# Side-chain swaps in a minibinder against a colicin E3-like ribonuclease domain

The target is a colicin E3-like ribonuclease domain-containing protein from Paenibacillus.

Target sequence: MKTSTDWTGIPGSKYPLLMALRPTNMRNKNQRIYRDAQGYYYHKDALHSEVEVYDTRGKHLGVKTPEGDWHPKKGQDKRKTLKGII

Starting minibinder: SNYYRYYAEYVKIAYSLSEDELEDVIFDIKILLEHNRGATGKKAKRKVRNLKKALKNLKAALAEKKRAAAQ

Modelled complex:
């Protein structure tokens, strides 16, 4: 699948990256949080077709595309956290 | 072939989604519409028009899902 795909109107549950992950009952900014086998946390962004990635402690690691590639320009934002949610 | 092009047929995709998925994406479209409120220019107006069409289709699919679940 091309990385230039327009994901507008597609729920996070249908992103290839998130389809492979376990959904949780937790939400950040109304976005469902998913968890991988290593315990990292993921949720999509409402404004951009992107996925926020956090480590096991809820510390932001970076941004992935819906297809699961690291974003070429967006990276870690130390102000972002899931502390208080997970 | 272009996998997203198949996905971008909103009517078809909308009716394949669960109620939870539909509610989530409807919320996201509303956020996008609010983010683009007051935007000017031909490109921005086309985006808003397309978002409104997507919203209409998604709401119709949700209503149908709720109607079917109430049987």
């Amino acid at each position: 699948m091309k990385t230039s795909t327009d994901w507008t109107g597609i729920p996070g549950s249908k992103y290839p990256l998130l389809m492979a992950l376990r959904p949780t009952n937790m939400r950040n900014k109304n976005q469902r949080i998913y968890r991988d086998a290593q315990g990292y946390y993921y949720h999509k962004d409402a404004l951009h077709s992107e996925v926020e990635v956090y480590d096991t402690r809820g510390k932001h690691l970076g941004v992935k595309t819906p297809e699961g590639d690291w974003h070429p320009k967006k990276g870690q934002d130390k102000r972002k956290t899931l502390k208080g949610i997970i | 072939s272009n996998y997203y092009r198949y996905y971008a047929e909103y009517v078809k995709i909308a009716y394949s989604l669960s109620e939870d998925e539909l509610e989530d994406v409807i919320f996201d479209i509303k956020i996008l519409l609010e983010h683009n409120r007051g935007a000017t220019g031909k490109k921005a107006k086309r985006k808003v028009r397309n978002l409104k069409k997507a919203l209409k289709n998604l709401k119709a699919a949700l209503a149908e899902k709720k109607r079917a679940a109430a049987q």

All structures and binding effects described here are computed, not measured.

## The two contact helices and their connecting loop

The first variant, Tyr10Gln/Asp28Glu, is predicted to destabilize the complex greatly. In the starting binder, Tyr10 on helix 1 hydrogen-bonds to the backbone of target Thr8, while Asp28 on helix 2 engages target Gln31, Lys44 and Ala46. The variant cannot be placed reliably, so the lost ring and the longer acid cannot be judged separately.

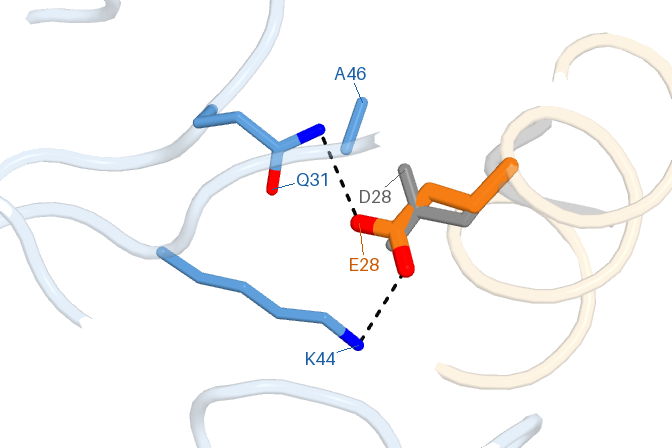
Asp28Glu beside target Gln31, Lys44 and Ala46, with the old side chain gray, the new one orange and target residues blue. The close-ups each come from a single predicted structure, whose polar contacts are dashed; only those that persist from model to model count as bonds in the text.

Tyr4His/Asp24Tyr also brings a large predicted destabilization. Binder Tyr4 only grazes the target, whereas Asp24 forms a salt bridge with target Arg27. Trading that charge for a bulky ring seems the likelier cause, although there is no dependable pose to confirm it.

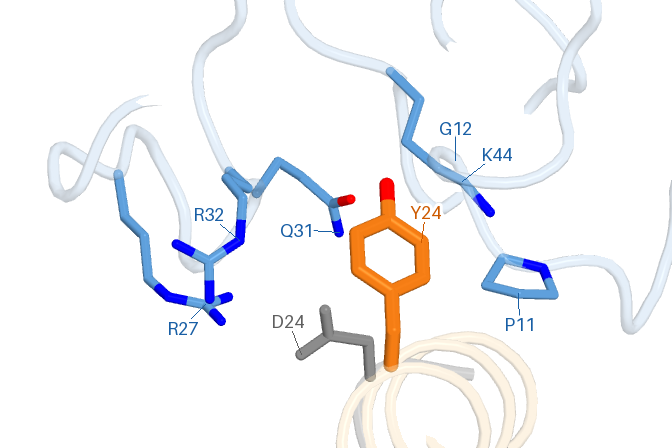
Asp24Tyr laid onto the earlier pose, near target Gly12, Arg27, Arg32 and Lys44.

Leu17Ile/Leu51Arg leaves predicted stability essentially unchanged, and the starting design remains the running best. In the binder's loop, Ile17 keeps target Pro11 but loses Lys14, while Arg51 on helix 3 gains a salt bridge to target Asp6 and a hydrogen bond to Thr8. Losses elsewhere, including the salt bridge from binder Glu21 to target Lys14, may offset these gains.

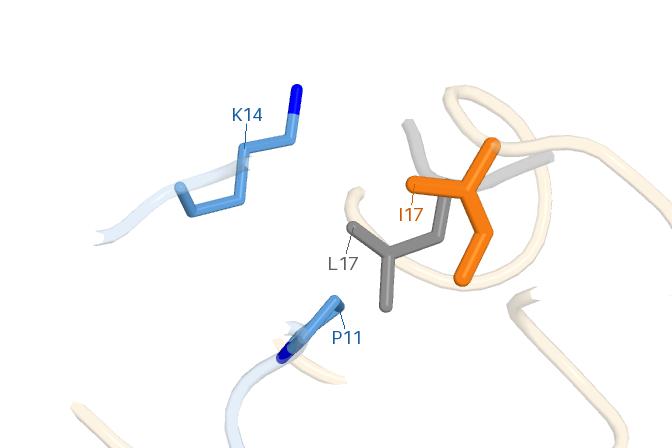
Leu17Ile beside target Pro11 and Lys14.

Leu17Trp/Phe27Tyr is predicted to stabilize the complex greatly and becomes the running best. Trp17 lies against target Ile10 and Pro11, where leucine met Pro11 and Lys14, and binder Ile13 gives up its contact with Ile10. Either ring at position 27 rests on target Asn30. The broad indole plausibly covers this nonpolar stretch better, though the paired swap prevents assigning it the credit.

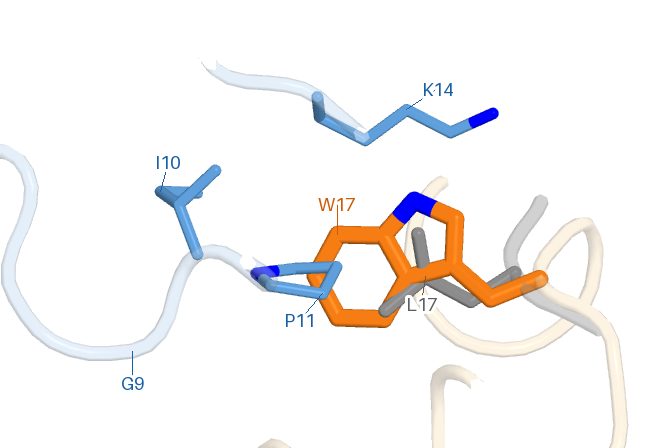
Leu17Trp with target Gly9, Ile10, Pro11 and Lys14.

## The length of helix 2

With Val25Tyr/His35Asn, the modelled complex is strongly destabilized. Binder Val25 normally sits against target Gly9, Ile10 and Pro11, and His35 against target Leu47. Tyrosine may be too large for the valine's space, but the variant yields no trustworthy pose in which to check this.

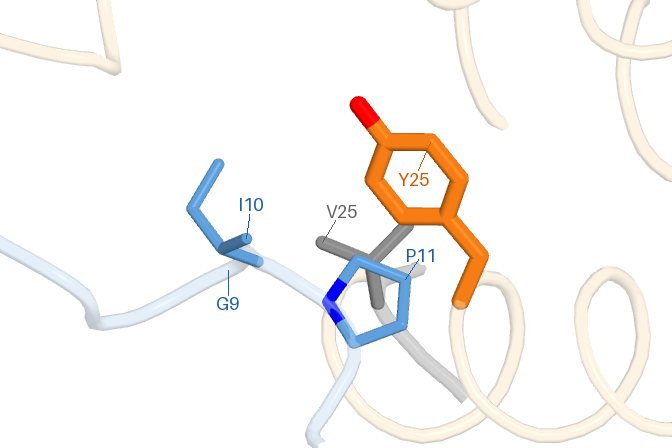
Val25Tyr beside target Gly9, Ile10 and Pro11.

Glu21Ile/Tyr27Phe is likewise predicted to destabilize the complex severely. Ile21 still touches target Pro11 but cannot reproduce the glutamate's hydrogen bond to Ser13 or salt bridge to Lys14. Because Phe27 retains the contact with target Asn30, the polar losses at position 21 are the more probable cause.

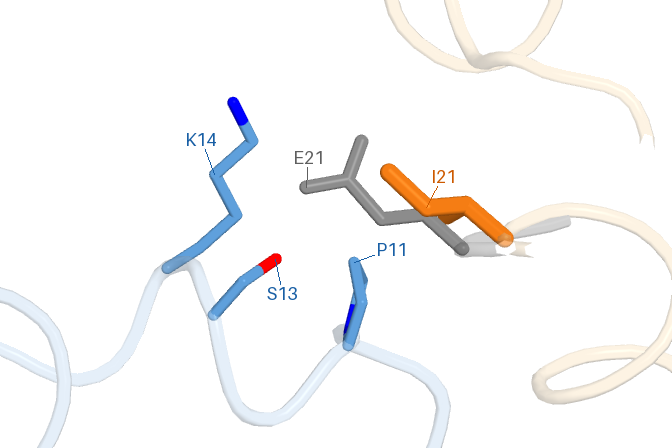
Glu21Ile with target Pro11, Ser13 and Lys14.

Asp28Ser/Leu32Gln stabilizes the predicted complex, and both swaps are carried forward. Ser28 hydrogen-bonds to target Lys44 in place of the aspartate's salt bridge. Gln32 preserves the leucine's contact with target Leu47 and adds hydrogen bonds to Thr8 and the Ala46 backbone. An amide can pair with backbone groups that leucine cannot satisfy, which may explain the gain.

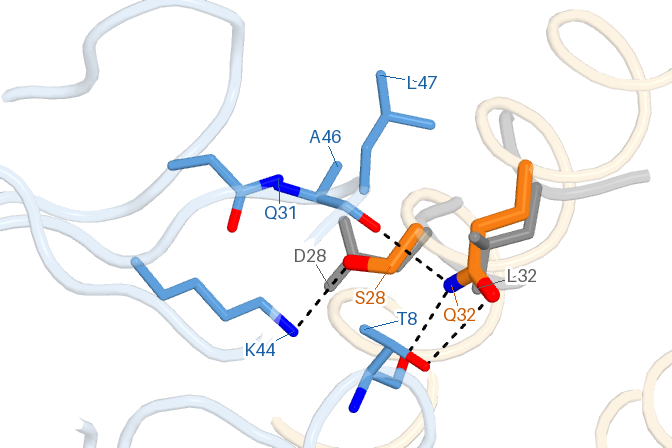
Asp28Ser/Leu32Gln among target Thr8, Gln31, Lys44, Ala46 and Leu47.

Tyr6Arg/Tyr27Val is predicted to stabilize the complex further, giving a new running best. Binder position 6 has no persistent target contact before or after, and Val27 meets target Asn30 as tyrosine did. The contacts do not explain the improvement, but position 27 evidently needs no aromatic ring.

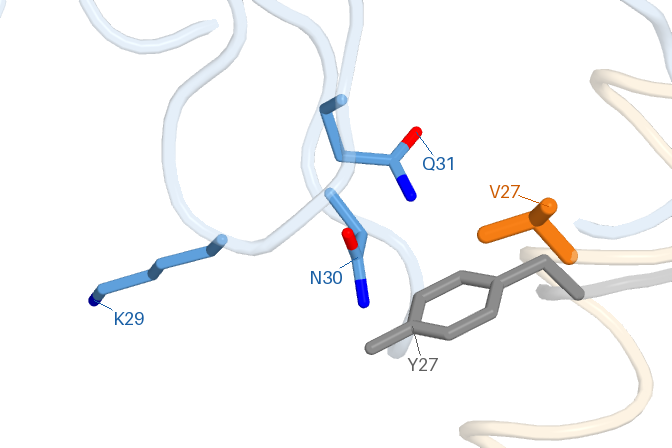
Tyr27Val beside target Lys29, Asn30 and Gln31.

## The acidic start of helix 2

For Glu21Asn/Asp24Glu, the prediction is a destabilized complex. Asn21 keeps the hydrogen bond to target Ser13 but forfeits the salt bridge to Lys14. In the running best, binder Asp24 bonds to the backbone of target Gly12 and pairs with Lys44; Glu24 keeps Gly12 but exchanges Lys44 for the Arg32 backbone. New salt bridges from binder Asp20 to target Arg27 and Arg32 apparently do not compensate.

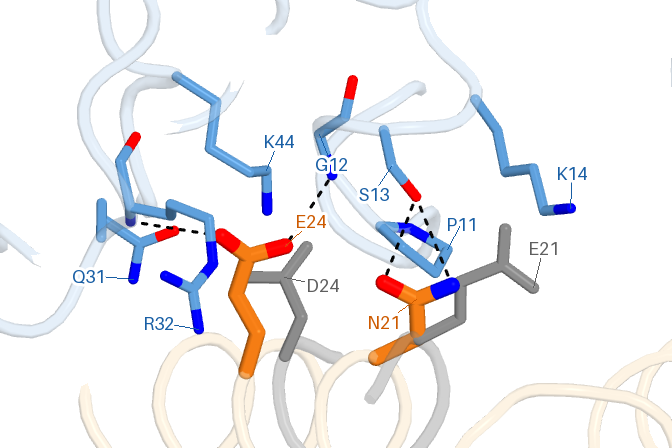
Glu21Asn/Asp24Glu with target Gly12, Ser13, Lys14, Arg32 and Lys44.

Asp24Arg/Val27Ile greatly destabilizes the computed complex. The binder adopts a different pose, with Arg24 against target Met19 and Ala20, and Ile27 against target Pro16, Leu17 and Ala20 instead of Asn30. A positive charge is probably unwelcome where the aspartate faced target Lys44.

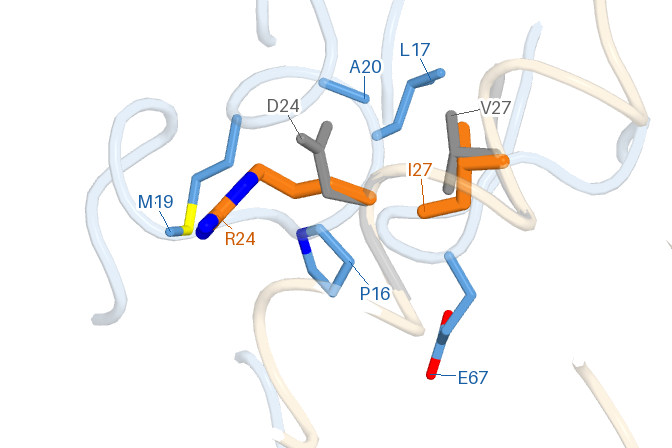
Asp24Arg/Val27Ile near target Pro16, Leu17, Met19 and Ala20, with the old binder laid onto the new pose.

A large destabilization is also predicted for Glu21Lys/Asp24Met. The pose again changes, leaving Lys21 without a lasting partner and Met24 on target Met19 and Ala20. Together, the two original acids may help position the binder by pairing with the target's lysines.

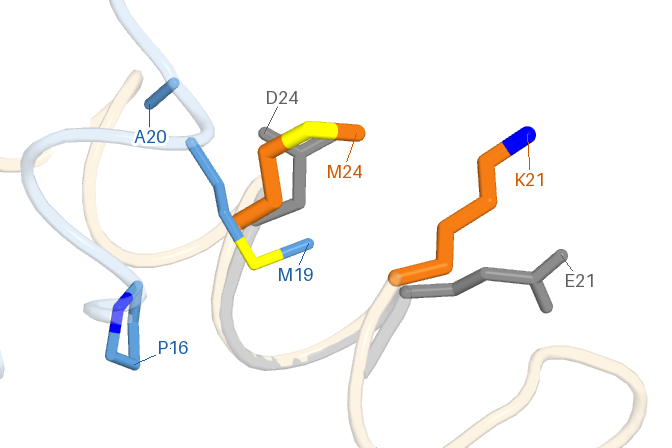
Glu21Lys/Asp24Met with target Pro16, Met19 and Ala20, the old binder laid onto the new pose.

## The middle of helix 2 and its neighbours

Val25Thr/Ile31Leu is expected to destabilize the complex. Thr25 retains target Gly9 but loses the valine's contacts with Ile10 and Pro11, while Leu31 meets target Ala46 as isoleucine did. Threonine resembles valine in shape, so its hydroxyl may be what suits this nonpolar patch poorly.

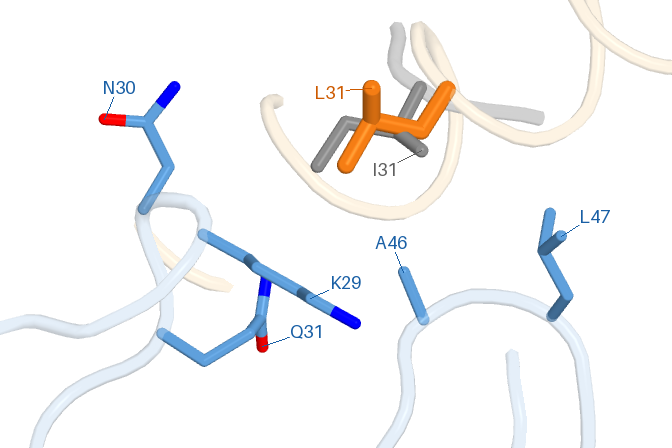
Ile31Leu with target Asn30, Gln31, Ala46 and Leu47.

Ser28Asp/Gln32Leu, which reverses an earlier pair of swaps, destabilizes the modelled complex. Leu32 touches target Leu47 but loses the glutamine's backbone bonds to Thr8 and Ala46. Asp28 regains its salt bridge to target Lys44, while binder Asp24 leaves that lysine and Gly12 for target Arg27. The two acids may compete for one lysine, a conflict that serine would avoid.

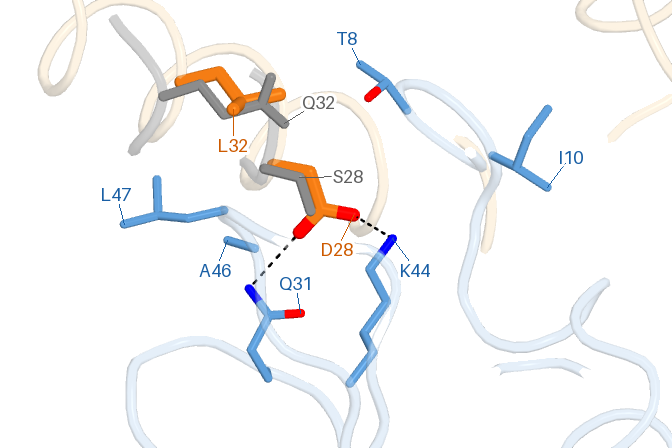
Ser28Asp/Gln32Leu among target Thr8, Gln31, Lys44, Ala46 and Leu47.

Predicted destabilization also follows Trp17Leu/Val25Leu. Leu17 reaches target Pro11 but not Ile10, and binder Tyr10 loses its hydrogen bond to the backbone of target Gly9. Leu25 keeps the valine's partners. The result fits a role for the larger indole, though extra bulk at position 25 could contribute.

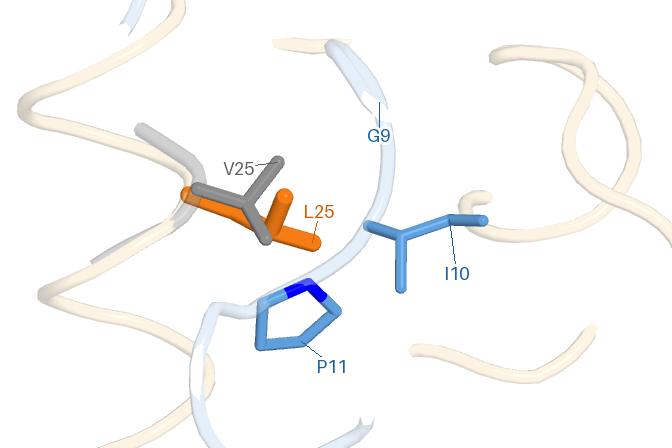
Val25Leu beside target Gly9, Ile10 and Pro11.

Asp24Leu/Gln32Asn is predicted to destabilize the complex sharply. Leucine cannot make the aspartate's polar bonds to target Gly12 and Lys44, and asparagine may be too short to span the target backbone at Thr8 and Ala46. Without a reliable pose, both explanations remain tentative.

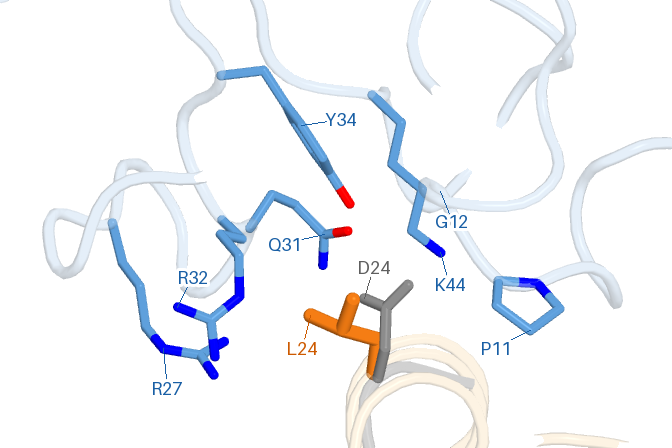
Asp24Leu laid onto the earlier pose, near target Gly12, Arg27, Arg32 and Lys44.

Glu21Asp/Gln32Glu produces a large computed destabilization. The shorter Asp21 keeps target Pro11 and Ser13 but no longer pairs with Lys14, suggesting that reach matters as well as charge. Glu32 only brushes target Thr8, Ala46 and Leu47, probably because a carboxylate cannot donate hydrogen bonds to backbone carbonyls as an amide can.

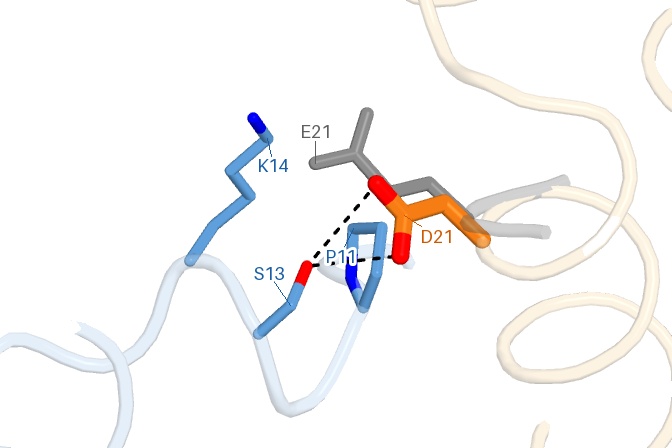
Glu21Asp with target Pro11, Ser13 and Lys14.

Val25Ser/Ile31Leu strongly destabilizes the predicted complex. Ser25 hydrogen-bonds to the backbone of target Gly9 and touches Pro11 but loses Ile10, while Leu31 stays on target Ala46. This variant differs from the less damaging Val25Thr/Ile31Leu only at position 25, which suggests that the new bond does not repay a further loss of nonpolar surface.

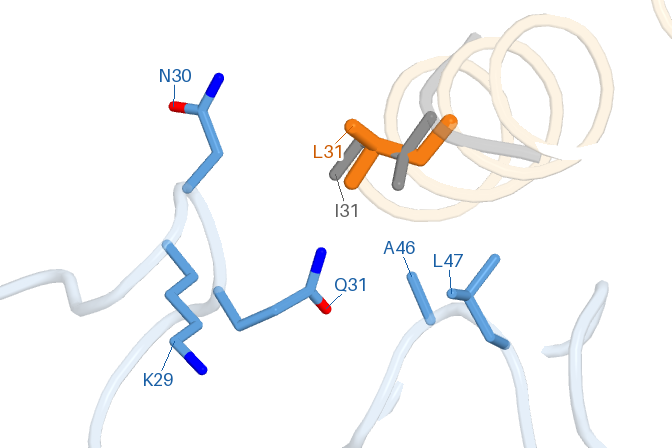
Ile31Leu near target Lys29, Asn30, Gln31, Ala46 and Leu47.

## The interface as a whole

The best design overall carries Tyr6Arg/Leu17Trp/Phe27Val/Asp28Ser/Leu32Gln. Its interface is modelled with confidence, and its complex is predicted to be far more stable than that of the starting design.

Final sequence: SNYYRRYAEYVKIAYSWSEDELEDVIVSIKIQLEHNRGATGKKAKRKVRNLKKALKNLKAALAEKKRAAAQ

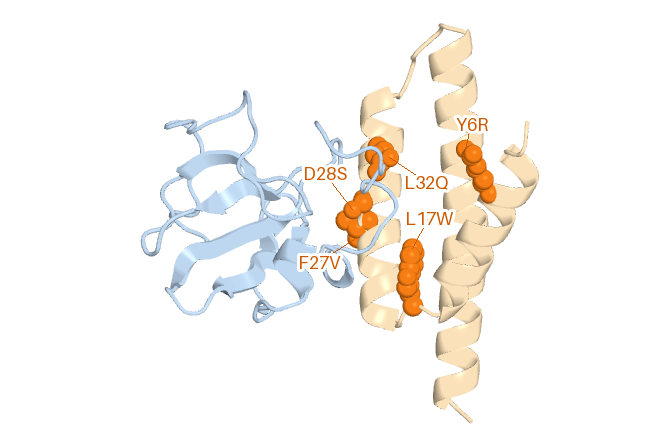
The whole final complex, with the target pale blue, the binder pale orange and side chains that differ from the start as orange spheres.

The predictions favor a binder that covers target Gly9, Ile10 and Pro11 with nonpolar surface: a broad tryptophan at 17 and a compact valine at 25, with binder Tyr10 bonding to the adjacent backbone. Around this patch they favor polar groups of suitable length, namely glutamate at 21 for target Ser13 and Lys14, aspartate at 24 for target Gly12 and Lys44, a small neutral serine at 28 for target Gln31 and Lys44, and glutamine at 32 for the target backbone at Thr8 and Ala46. Binder Val27, Ile31 and His35 complete the surface against target Asn30, Ala46 and Leu47, respectively.

Because the swaps come in pairs, most single-position preferences are inferences. With that limit, the predictions argue against removing, reversing or resizing the acids at 21 and 24, placing a polar or bulky residue at 25, and replacing the glutamine at 32 with a shorter, acidic or purely nonpolar side chain.